Mutating a nanobody against arsenate reductase

The binder covers a surface of an alphaproteobacterial arsenate reductase where valine-rich strands meet a glutamate-bearing helix, a proline-containing loop and the start of the chain. Everything said here about structures and binding comes from computed predictions, not measurements.

Target sequence: MSDADFPVVIYHNPNCGTSRNVLSMVRSVGYEPKVIEYLQAGWSHEQLRELAGEAGLTLSQLMREKGTPAEELGLLRDGVSEDQILDAMVAHPILVNRPLVVTPLGVKLCRPSEIVFELLERKPESFTKEDGEVVHLTAQP

Starting nanobody: QLQLVESGGGLVQAGGSMRLSCAASRNTANFILGWHRQAPGKQRELVAKIFFFVTDYADSVKGRFTISRDNTKNTVYLQMNSLKVEDTAVYYCAATDGRGAADYWGQGTQVTVSS

The predicted pose of the binder on its target:
């Protein structure tokens, strides 16, 4: 098999601290991920359906509210369909929450960032985030 | 236990097109899926691979071949356009769970490109 034995794909927003921490966490344990800046690359309908489905999330659950046009577009009202949210996400990529991470172990929305270690075959005892917060990743009673 | 079955091979004239299919016995969404080929007297080589929406191609087929998948049918496809005599080979579907523990292979389907 090729040199991509354990692919790690990050749908990344470099202006988001959580997204940056995930990228740093992945690199800290020896992976070089494929980084997709989704605000530039955009989304397709098929892509969002599959990623949300594999993550076990509805599109409503995957939707980013703060800092987006979600309320202006009427997406927070009762009765909004999943198809309406999907169409809006394709038209406005910022509506998709971040970061989404894909590996052979699954798909997860890594909020908080340390959730990413559930998708990897390695993890450190602890990790220090950009703001100085230390997360402990080994089991504690 | 994953079974892969290729179909769609056969004889085609140079310049023509052909689509190969590979049906998996169960869900392969988290697998690295690919097509390999082996020409007579040569070693098996990677043709294309796909993981979710990320694809990669051998240089010899870029721009002519397209790998895709339909997760609802547990099927991966290889669309082959602008075929050349040099594309003549047995084409194998392959799947790897990404943890490196096991590779799964189909039986192969013959593609013969005539001049």
């Amino acid at each position: 098999m090729s040199d991509a034995d354990f692919p790690v794909v990050i749908y990344h927003n470099p202006n988001c601290g959580t997204s940056r921490n995930v990228l740093s966490m992945v690199r800290s344990v020896g992976y070089e991920p494929k980084v997709i800046e989704y605000l530039q690359a955009g989304w397709s309908h098929e892509q969002l359906r599959e990623l949300a489905g594999e993550a076990g999330l509805t599109l409503s659950q995957l939707m980013r509210e703060k800092g987006t046009p979600a309320e202006e577009l009427g997406l927070l009202r009762d009765g909004v369909s999943e198809d309406q949210i999907l169409d809006a996400m394709v038209a406005h990529p910022i509506l998709v929450n971040r970061p989404l991470v894909v590996t052979p172990l699954g798909v997860k929305l890594c909020r908080p960032s340390e959730i990413v270690f559930e998708l990897l075959e390695r993890k450190p005892e602890s990790f220090t985030k950009e703001d100085g917060e230390v997360v402990h990743l080994t089991a504690q009673p | 236990q994953l079974q892969l079955v290729e179909s769609g091979g056969g004889l085609v004239q140079a310049g023509g097109s052909m689509r190969l299919s590979c049906a998996a016995s169960r869900n392969t969404a988290n697998f690295i899926l690919g097509w390999h080929r082996q020409a007579p007297g040569k070693q098996r080589e990677l043709v294309a691979k796909i993981f979710f929406f990320v694809t990669d191609y051998a240089d010899s087929v870029k721009g002519r071949f397209t790998i895709s998948r339909d997760n609802t049918k547990n099927t991966v496809y290889l669309q082959m356009n602008s075929l050349k005599v040099e594309d003549t080979a047995v084409y194998y579907c392959a799947a790897t769970d990404g943890r490196g523990a096991a590779d799964y292979w189909g039986q192969g389907t013959q593609v013969t490109v005539s001049s």

Numbering runs sequentially along each chain, not by an antibody scheme. Of the nanobody's binding loops, CDR1 starts against target Pro7 and Pro104, CDR2 spans the strands and helix, and CDR3 meets target Leu105. Each variant is made from the best design so far, called the parent, and compared with it.

1. How does the variant with glutamine in place of binder Val54 stack up against the parent? Result: roughly level in predicted binding, so the parent stays. This CDR2 valine rests against target Val9 and Lys34, while the more polar glutamine keeps only Lys34. The contact with Val9 appears to matter little.

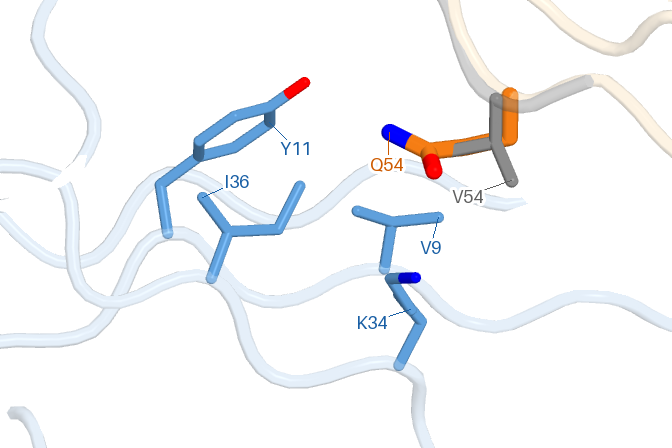
Glutamine (orange) in place of binder Val54 (gray), with target Val9, Tyr11, Lys34 and Ile36 in blue. Throughout, dashed lines are the polar contacts of just the one model drawn; the text goes by what most predictions agree on, which may be fewer bonds.

2. Is tyrosine in place of binder Ala29 predicted to strengthen or weaken binding? Result: to weaken it greatly. The CDR1 alanine only grazes target Glu54. The variant has no reliable modelled pose, so its contacts cannot explain the loss.

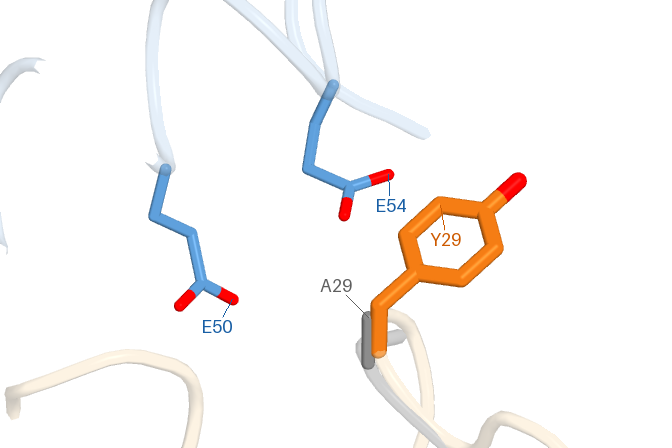
Tyrosine in place of binder Ala29, with target Glu50 and Glu54.

3. What is the binding outcome of leucine in place of binder Phe52? Result: a large predicted reduction. The CDR2 ring lies against target Glu50, Glu54, Val102 and Val107, bridging helix and strands. The leucine variant cannot be placed with confidence, leaving the cause open.

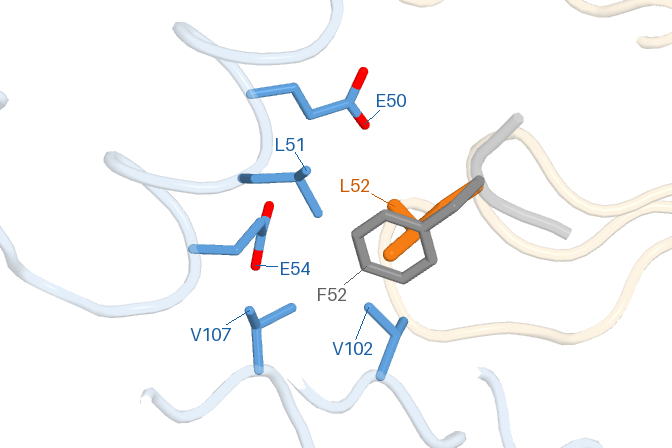
Leucine in place of binder Phe52, with target Glu50, Glu54, Val102 and Val107.

4. If the binder carried phenylalanine in place of Ala29, would binding get stronger? Result: yes, it is predicted to, and this becomes the parent. Where alanine brushes target Glu54, the ring settles against Glu54, Val102 and Val107. Binder Phe52 trades target Glu54 and Val107 for Tyr11, and binder Asn30 gains a hydrogen bond to the backbone of target Pro104. The valines probably welcome a nonpolar ring while leaving no good place for tyrosine's hydroxyl.

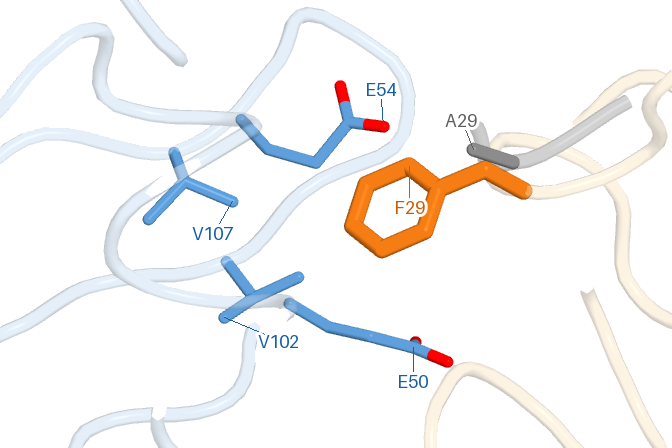
Phenylalanine in place of binder Ala29, with target Glu54, Val102 and Val107.

5. Is binding lost with valine in place of binder Phe51? Result: yes, predicted binding declines sharply. This CDR2 ring covers target Pro7, Val9, Val102, Thr103 and Pro104. Valine yields no dependable pose, plausibly because it is too short to fill that largely nonpolar patch.

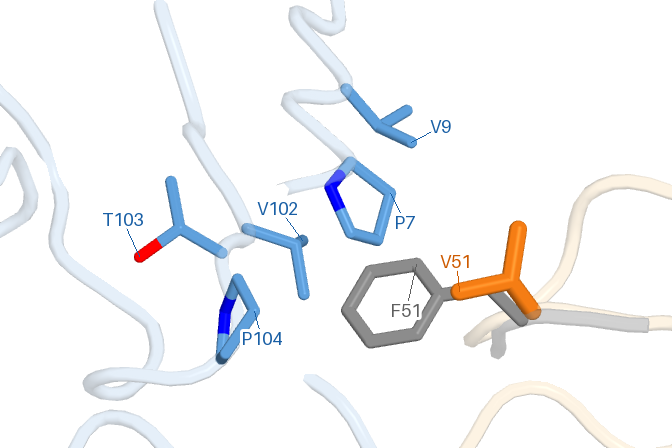
Valine in place of binder Phe51, with target Pro7, Val9, Val102 and Pro104.

6. How does aspartate in place of binder Thr96 compare with the parent? Result: ahead in predicted binding, and it is carried forward. The CDR3 threonine has no lasting contact with the target, whereas aspartate touches target Met1. Its negative charge might suit the target's amino terminus, though the contact alone does not establish that.

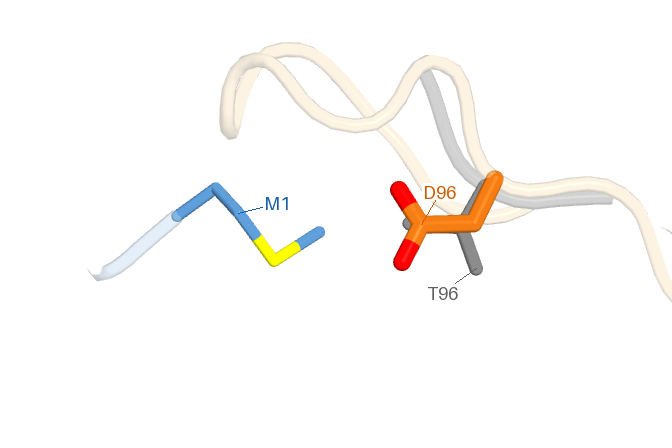
Aspartate in place of binder Thr96, with target Met1.

7. Is leucine in place of binder Asn30 predicted to strengthen or weaken binding? Result: neither; predicted binding stays about the same, and the parent is kept. This CDR1 position gives up its hydrogen bond to target Pro104 but still touches that residue and adds Gly106. Binder Phe29 exchanges target Val107 for Glu50, and binder Arg69 loses its salt bridge to that glutamate. The gains and losses may cancel.

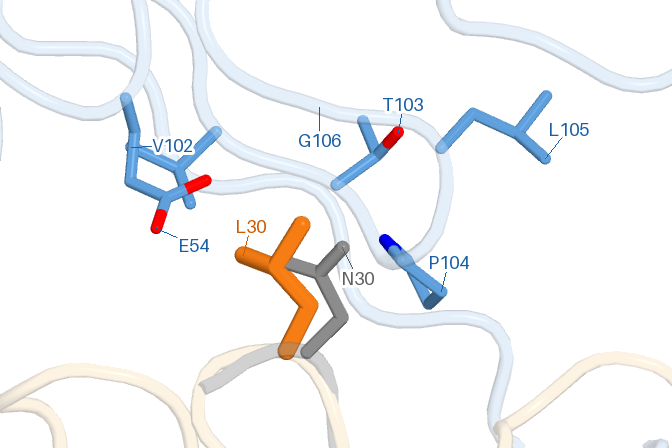
Leucine in place of binder Asn30, with target Thr103, Pro104 and Gly106.

8. With Phe29 and Asp96 now in the binder, what comes of leucine in place of Phe52? Result: again a large reduction in predicted binding. In this parent the ring sits against target Tyr11, Leu51 and Val102. Leucine is also hydrophobic, yet it gives no trustworthy pose to interpret.

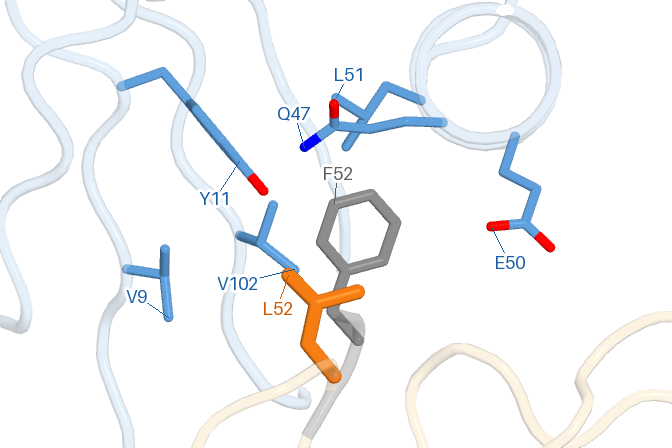
Leucine in place of binder Phe52, with target Tyr11, Leu51 and Val102.

9. If the binder carried alanine in place of Phe52, would binding get stronger? Result: yes, modelled binding improves, making this the parent. Alanine gives up the ring's contacts and only skims target Val102. Meanwhile binder Phe53 trades target Glu46 for Leu51, binder Asn30 hydrogen-bonds to the backbone of target Thr103, and binder Leu46 reaches target Met1. A small side chain may let its neighbours settle, whereas branched leucine may offer neither that room nor a flat ring's fit.

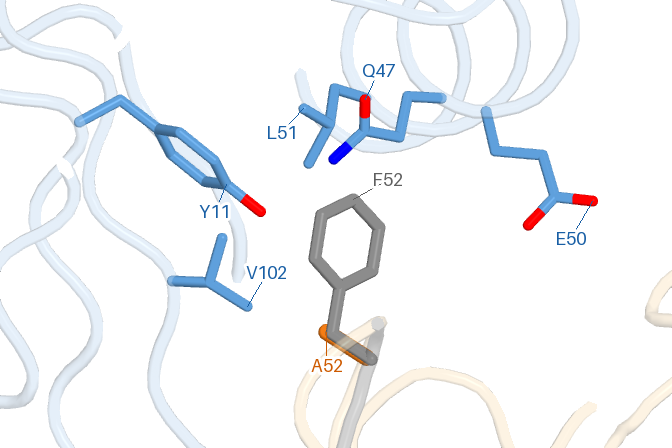
Alanine in place of binder Phe52, with target Tyr11, Leu51 and Val102.

10. Is binding lost with leucine in place of binder Phe53? Result: yes, predicted binding falls steeply. The CDR2 ring lies along the target helix at Gln47, Glu50 and Leu51, and leucine retains only Gln47. Although binder Phe29 picks up target Glu50, the helix seems to need the broader aromatic face.

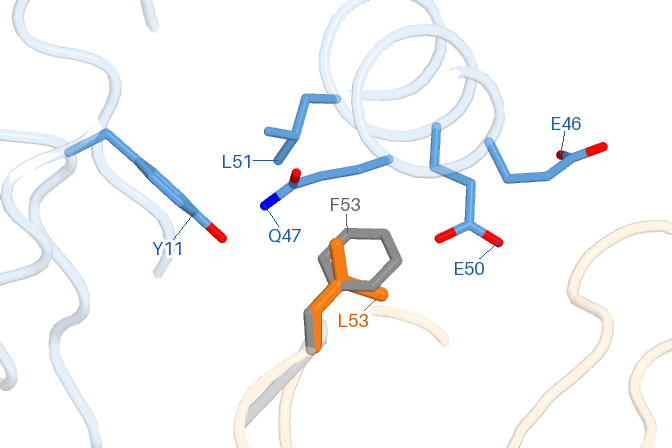
Leucine in place of binder Phe53, with target Gln47, Glu50 and Leu51.

11. How does tyrosine in place of binder Arg99 stack up against the parent? Result: far behind in predicted binding. The CDR3 arginine leans on target Phe6 and Leu105; tyrosine keeps Leu105 but swaps Phe6 for Glu121. Losing a flexible, positive side chain near an acidic residue may be part of the cost.

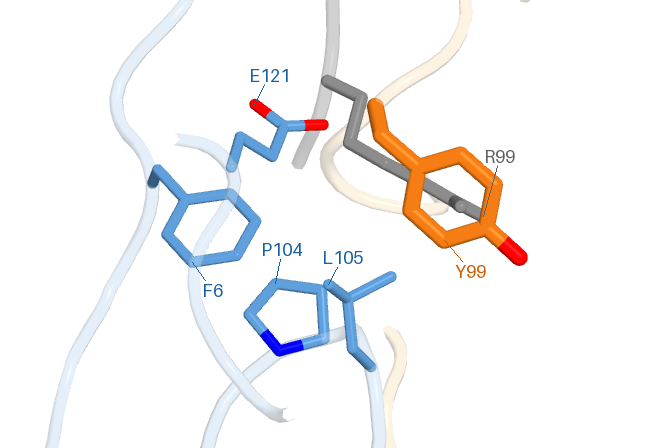
Tyrosine in place of binder Arg99, with target Phe6, Leu105 and Glu121.

12. Is asparagine in place of binder Gly98 predicted to strengthen or weaken binding? Result: to weaken it greatly. The CDR3 glycine makes only glancing contact with target Asp5, Phe6 and Pro104. Asparagine hydrogen-bonds to the Asp5 backbone and presses against the others, while binder Asn71 loses target Glu50. These mostly added contacts do not explain the drop.

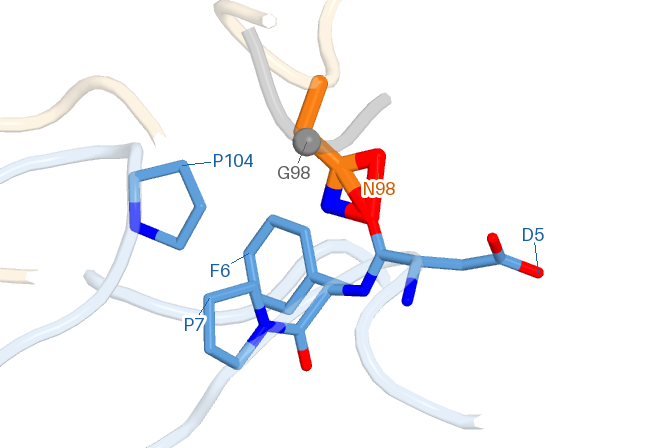
Asparagine in place of binder Gly98, with target Asp5, Phe6 and Pro104.

13. What is the binding outcome of tyrosine in place of binder Phe51? Result: a predicted reduction. Tyrosine keeps target Pro7, Val9, Val102 and Thr103 and hydrogen-bonds to the Thr103 backbone. It loses target Pro104, which binder Arg99 now touches, and binder Leu46 leaves target Met1. The new bond may not repay the cost of fitting a hydroxyl into a nonpolar site.

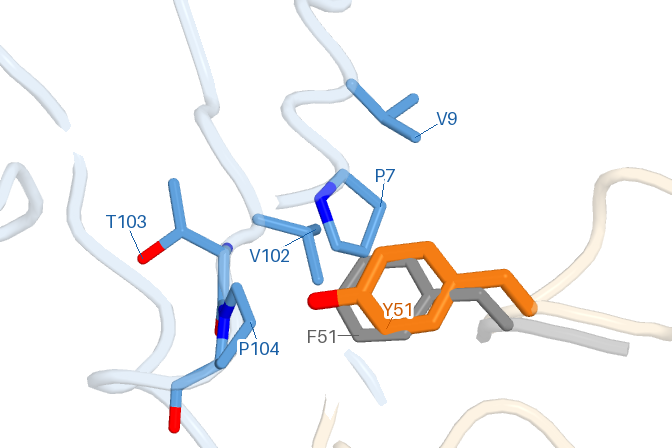
Tyrosine in place of binder Phe51, with target Pro7, Val9, Thr103 and Pro104.

14. If the binder carried lysine in place of Gly98, would binding get stronger? Result: yes, it is expected to, and lysine joins the parent. Where glycine hardly reaches the target, lysine lies against target Asp5 and Pro104 and hydrogen-bonds to the Asp5 backbone. Binder Arg99 gains a hydrogen bond to the backbone of target Leu105, while binder Leu46 loses target Met1. Since asparagine also bonds to Asp5, lysine's advantage more likely comes from its length or positive charge.

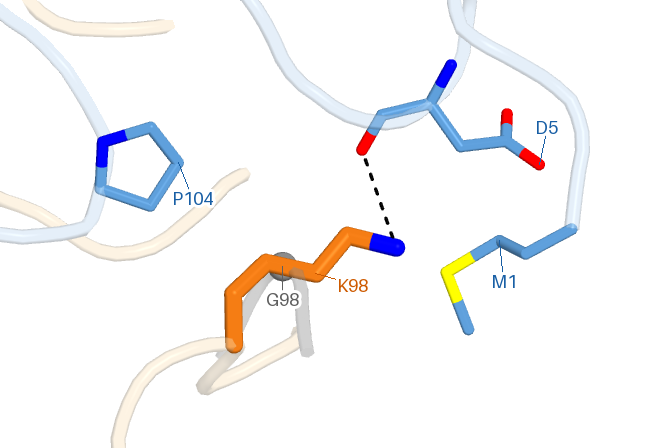
Lysine in place of binder Gly98, the old binder overlaid on the new pose, with target Met1, Asp5 and Pro104.

15. Is binding lost with serine in place of binder Phe51? Result: yes, predicted binding drops heavily, and the pose is uncertain. Small, polar serine presumably cannot replace the ring across target Pro7, Val9 and Val102 through Pro104.

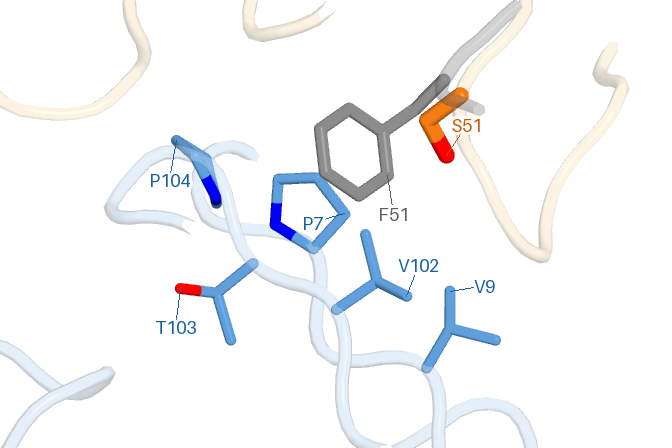
Serine in place of binder Phe51, overlaid on the parent's pose, with target Pro7, Val9, Val102 and Pro104.

16. How does leucine in place of binder Asn30 compare with the present parent? Result: ahead in predicted binding, and it is adopted. Leucine gives up a hydrogen bond to the backbone of target Thr103, keeps Pro104 and adds Gly106. Binder Phe29 gains target Glu50, and binder Phe53 regains target Glu46. This mutation is neutral in variant 7, so its benefit seems to depend on binder Ala52, Lys98 or both.

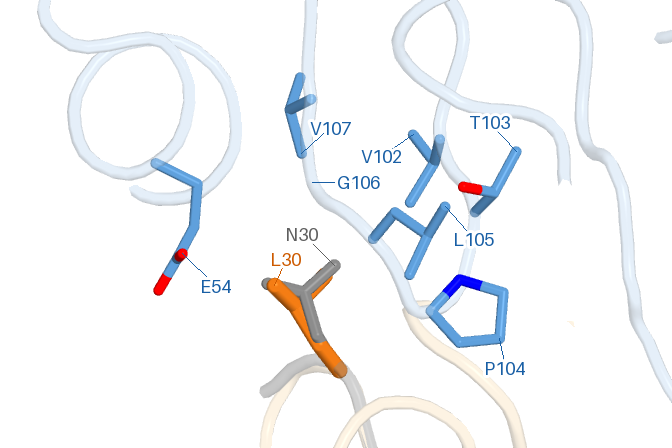
Leucine in place of binder Asn30, with target Thr103, Pro104 and Gly106.

17. Is tryptophan in place of binder Phe51 predicted to strengthen or weaken binding? Result: to weaken it severely. Tryptophan touches the same target residues as phenylalanine, and binder Leu30 and Ile32 gain target Glu54 and Pro104, respectively. However, binder Phe53 loses target Glu46, and binder Val54 leaves target Val9 and Lys34. The larger ring probably pushes the rest of CDR2 out of position.

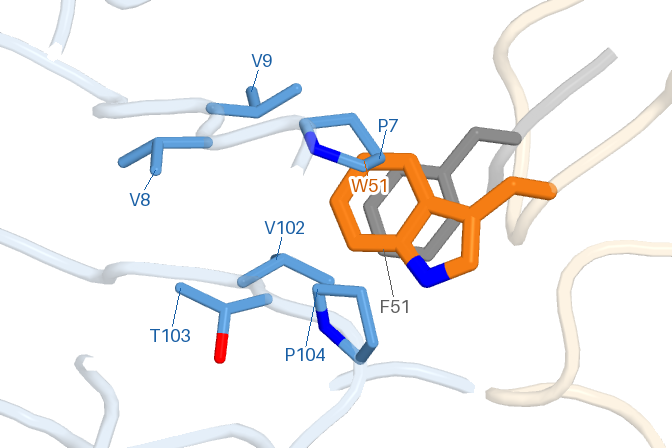
Tryptophan in place of binder Phe51, with target Pro7, Val9, Val102 and Pro104.

18. What is the binding outcome of tryptophan in place of binder Arg99? Result: a predicted reduction. Tryptophan still rests on target Leu105 but lacks arginine's hydrogen bond to that backbone. As with tyrosine, a rigid, uncharged ring seems a poor substitute.

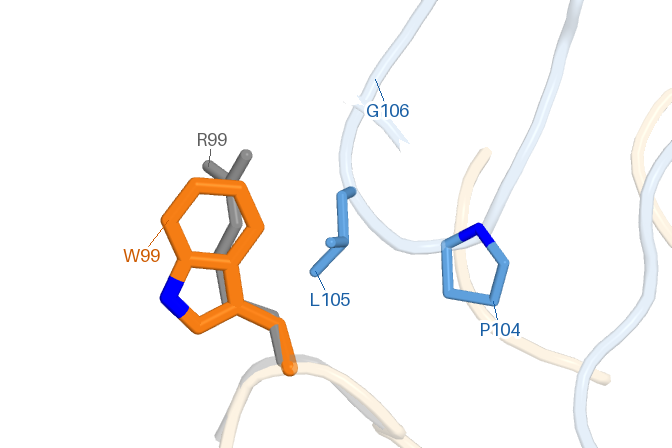
Tryptophan in place of binder Arg99, with target Pro104, Leu105 and Gly106.

The best design overall is variant 16, which carries the new residues Phe29, Leu30, Ala52, Asp96 and Lys98. Its predicted binding is far better than the starting nanobody's, and its interface is modelled with confidence.

Final sequence: QLQLVESGGGLVQAGGSMRLSCAASRNTFLFILGWHRQAPGKQRELVAKIFAFVTDYADSVKGRFTISRDNTKNTVYLQMNSLKVEDTAVYYCAADDKRGAADYWGQGTQVTVSS

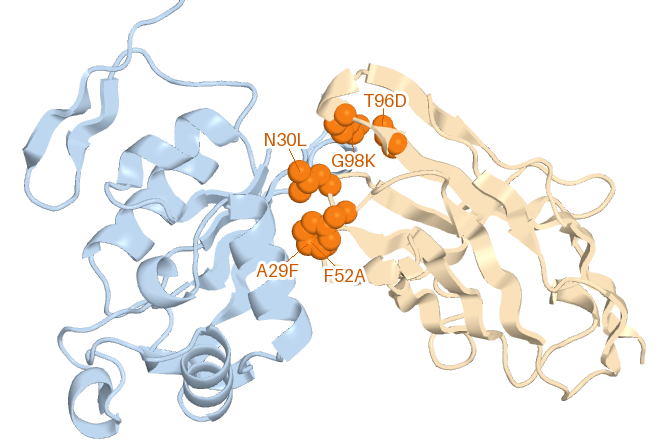
The whole final complex, with the target pale blue, the binder pale orange and the mutated side chains as orange spheres.

The predictions favor an interface built on phenylalanines. Binder Phe51 covers the target's proline and valine patch, Phe53 follows the target helix, and Phe29 ends up against that helix at target Glu50, Leu51 and Glu54. Beside these rings, they favor a small alanine at binder position 52 and, once the other mutations are present, a nonpolar leucine at 30.

In CDR3, they favor long, positive side chains, with binder Lys98 and Arg99 hydrogen-bonding to the backbone at target Asp5 and Leu105, respectively. Binder Asp96 also helps when introduced, though it has no steady contact in the final complex. Binder position 54 accepts either valine or glutamine.

The predictions argue against smaller, larger or hydroxyl-bearing replacements for binder Phe51, and against tyrosine at 29, leucine at 52 or 53, asparagine at 98, and tyrosine or tryptophan at 99. On this surface an added hydrogen bond does not by itself improve predicted binding, and a neutral mutation can be worth revisiting after its surroundings change.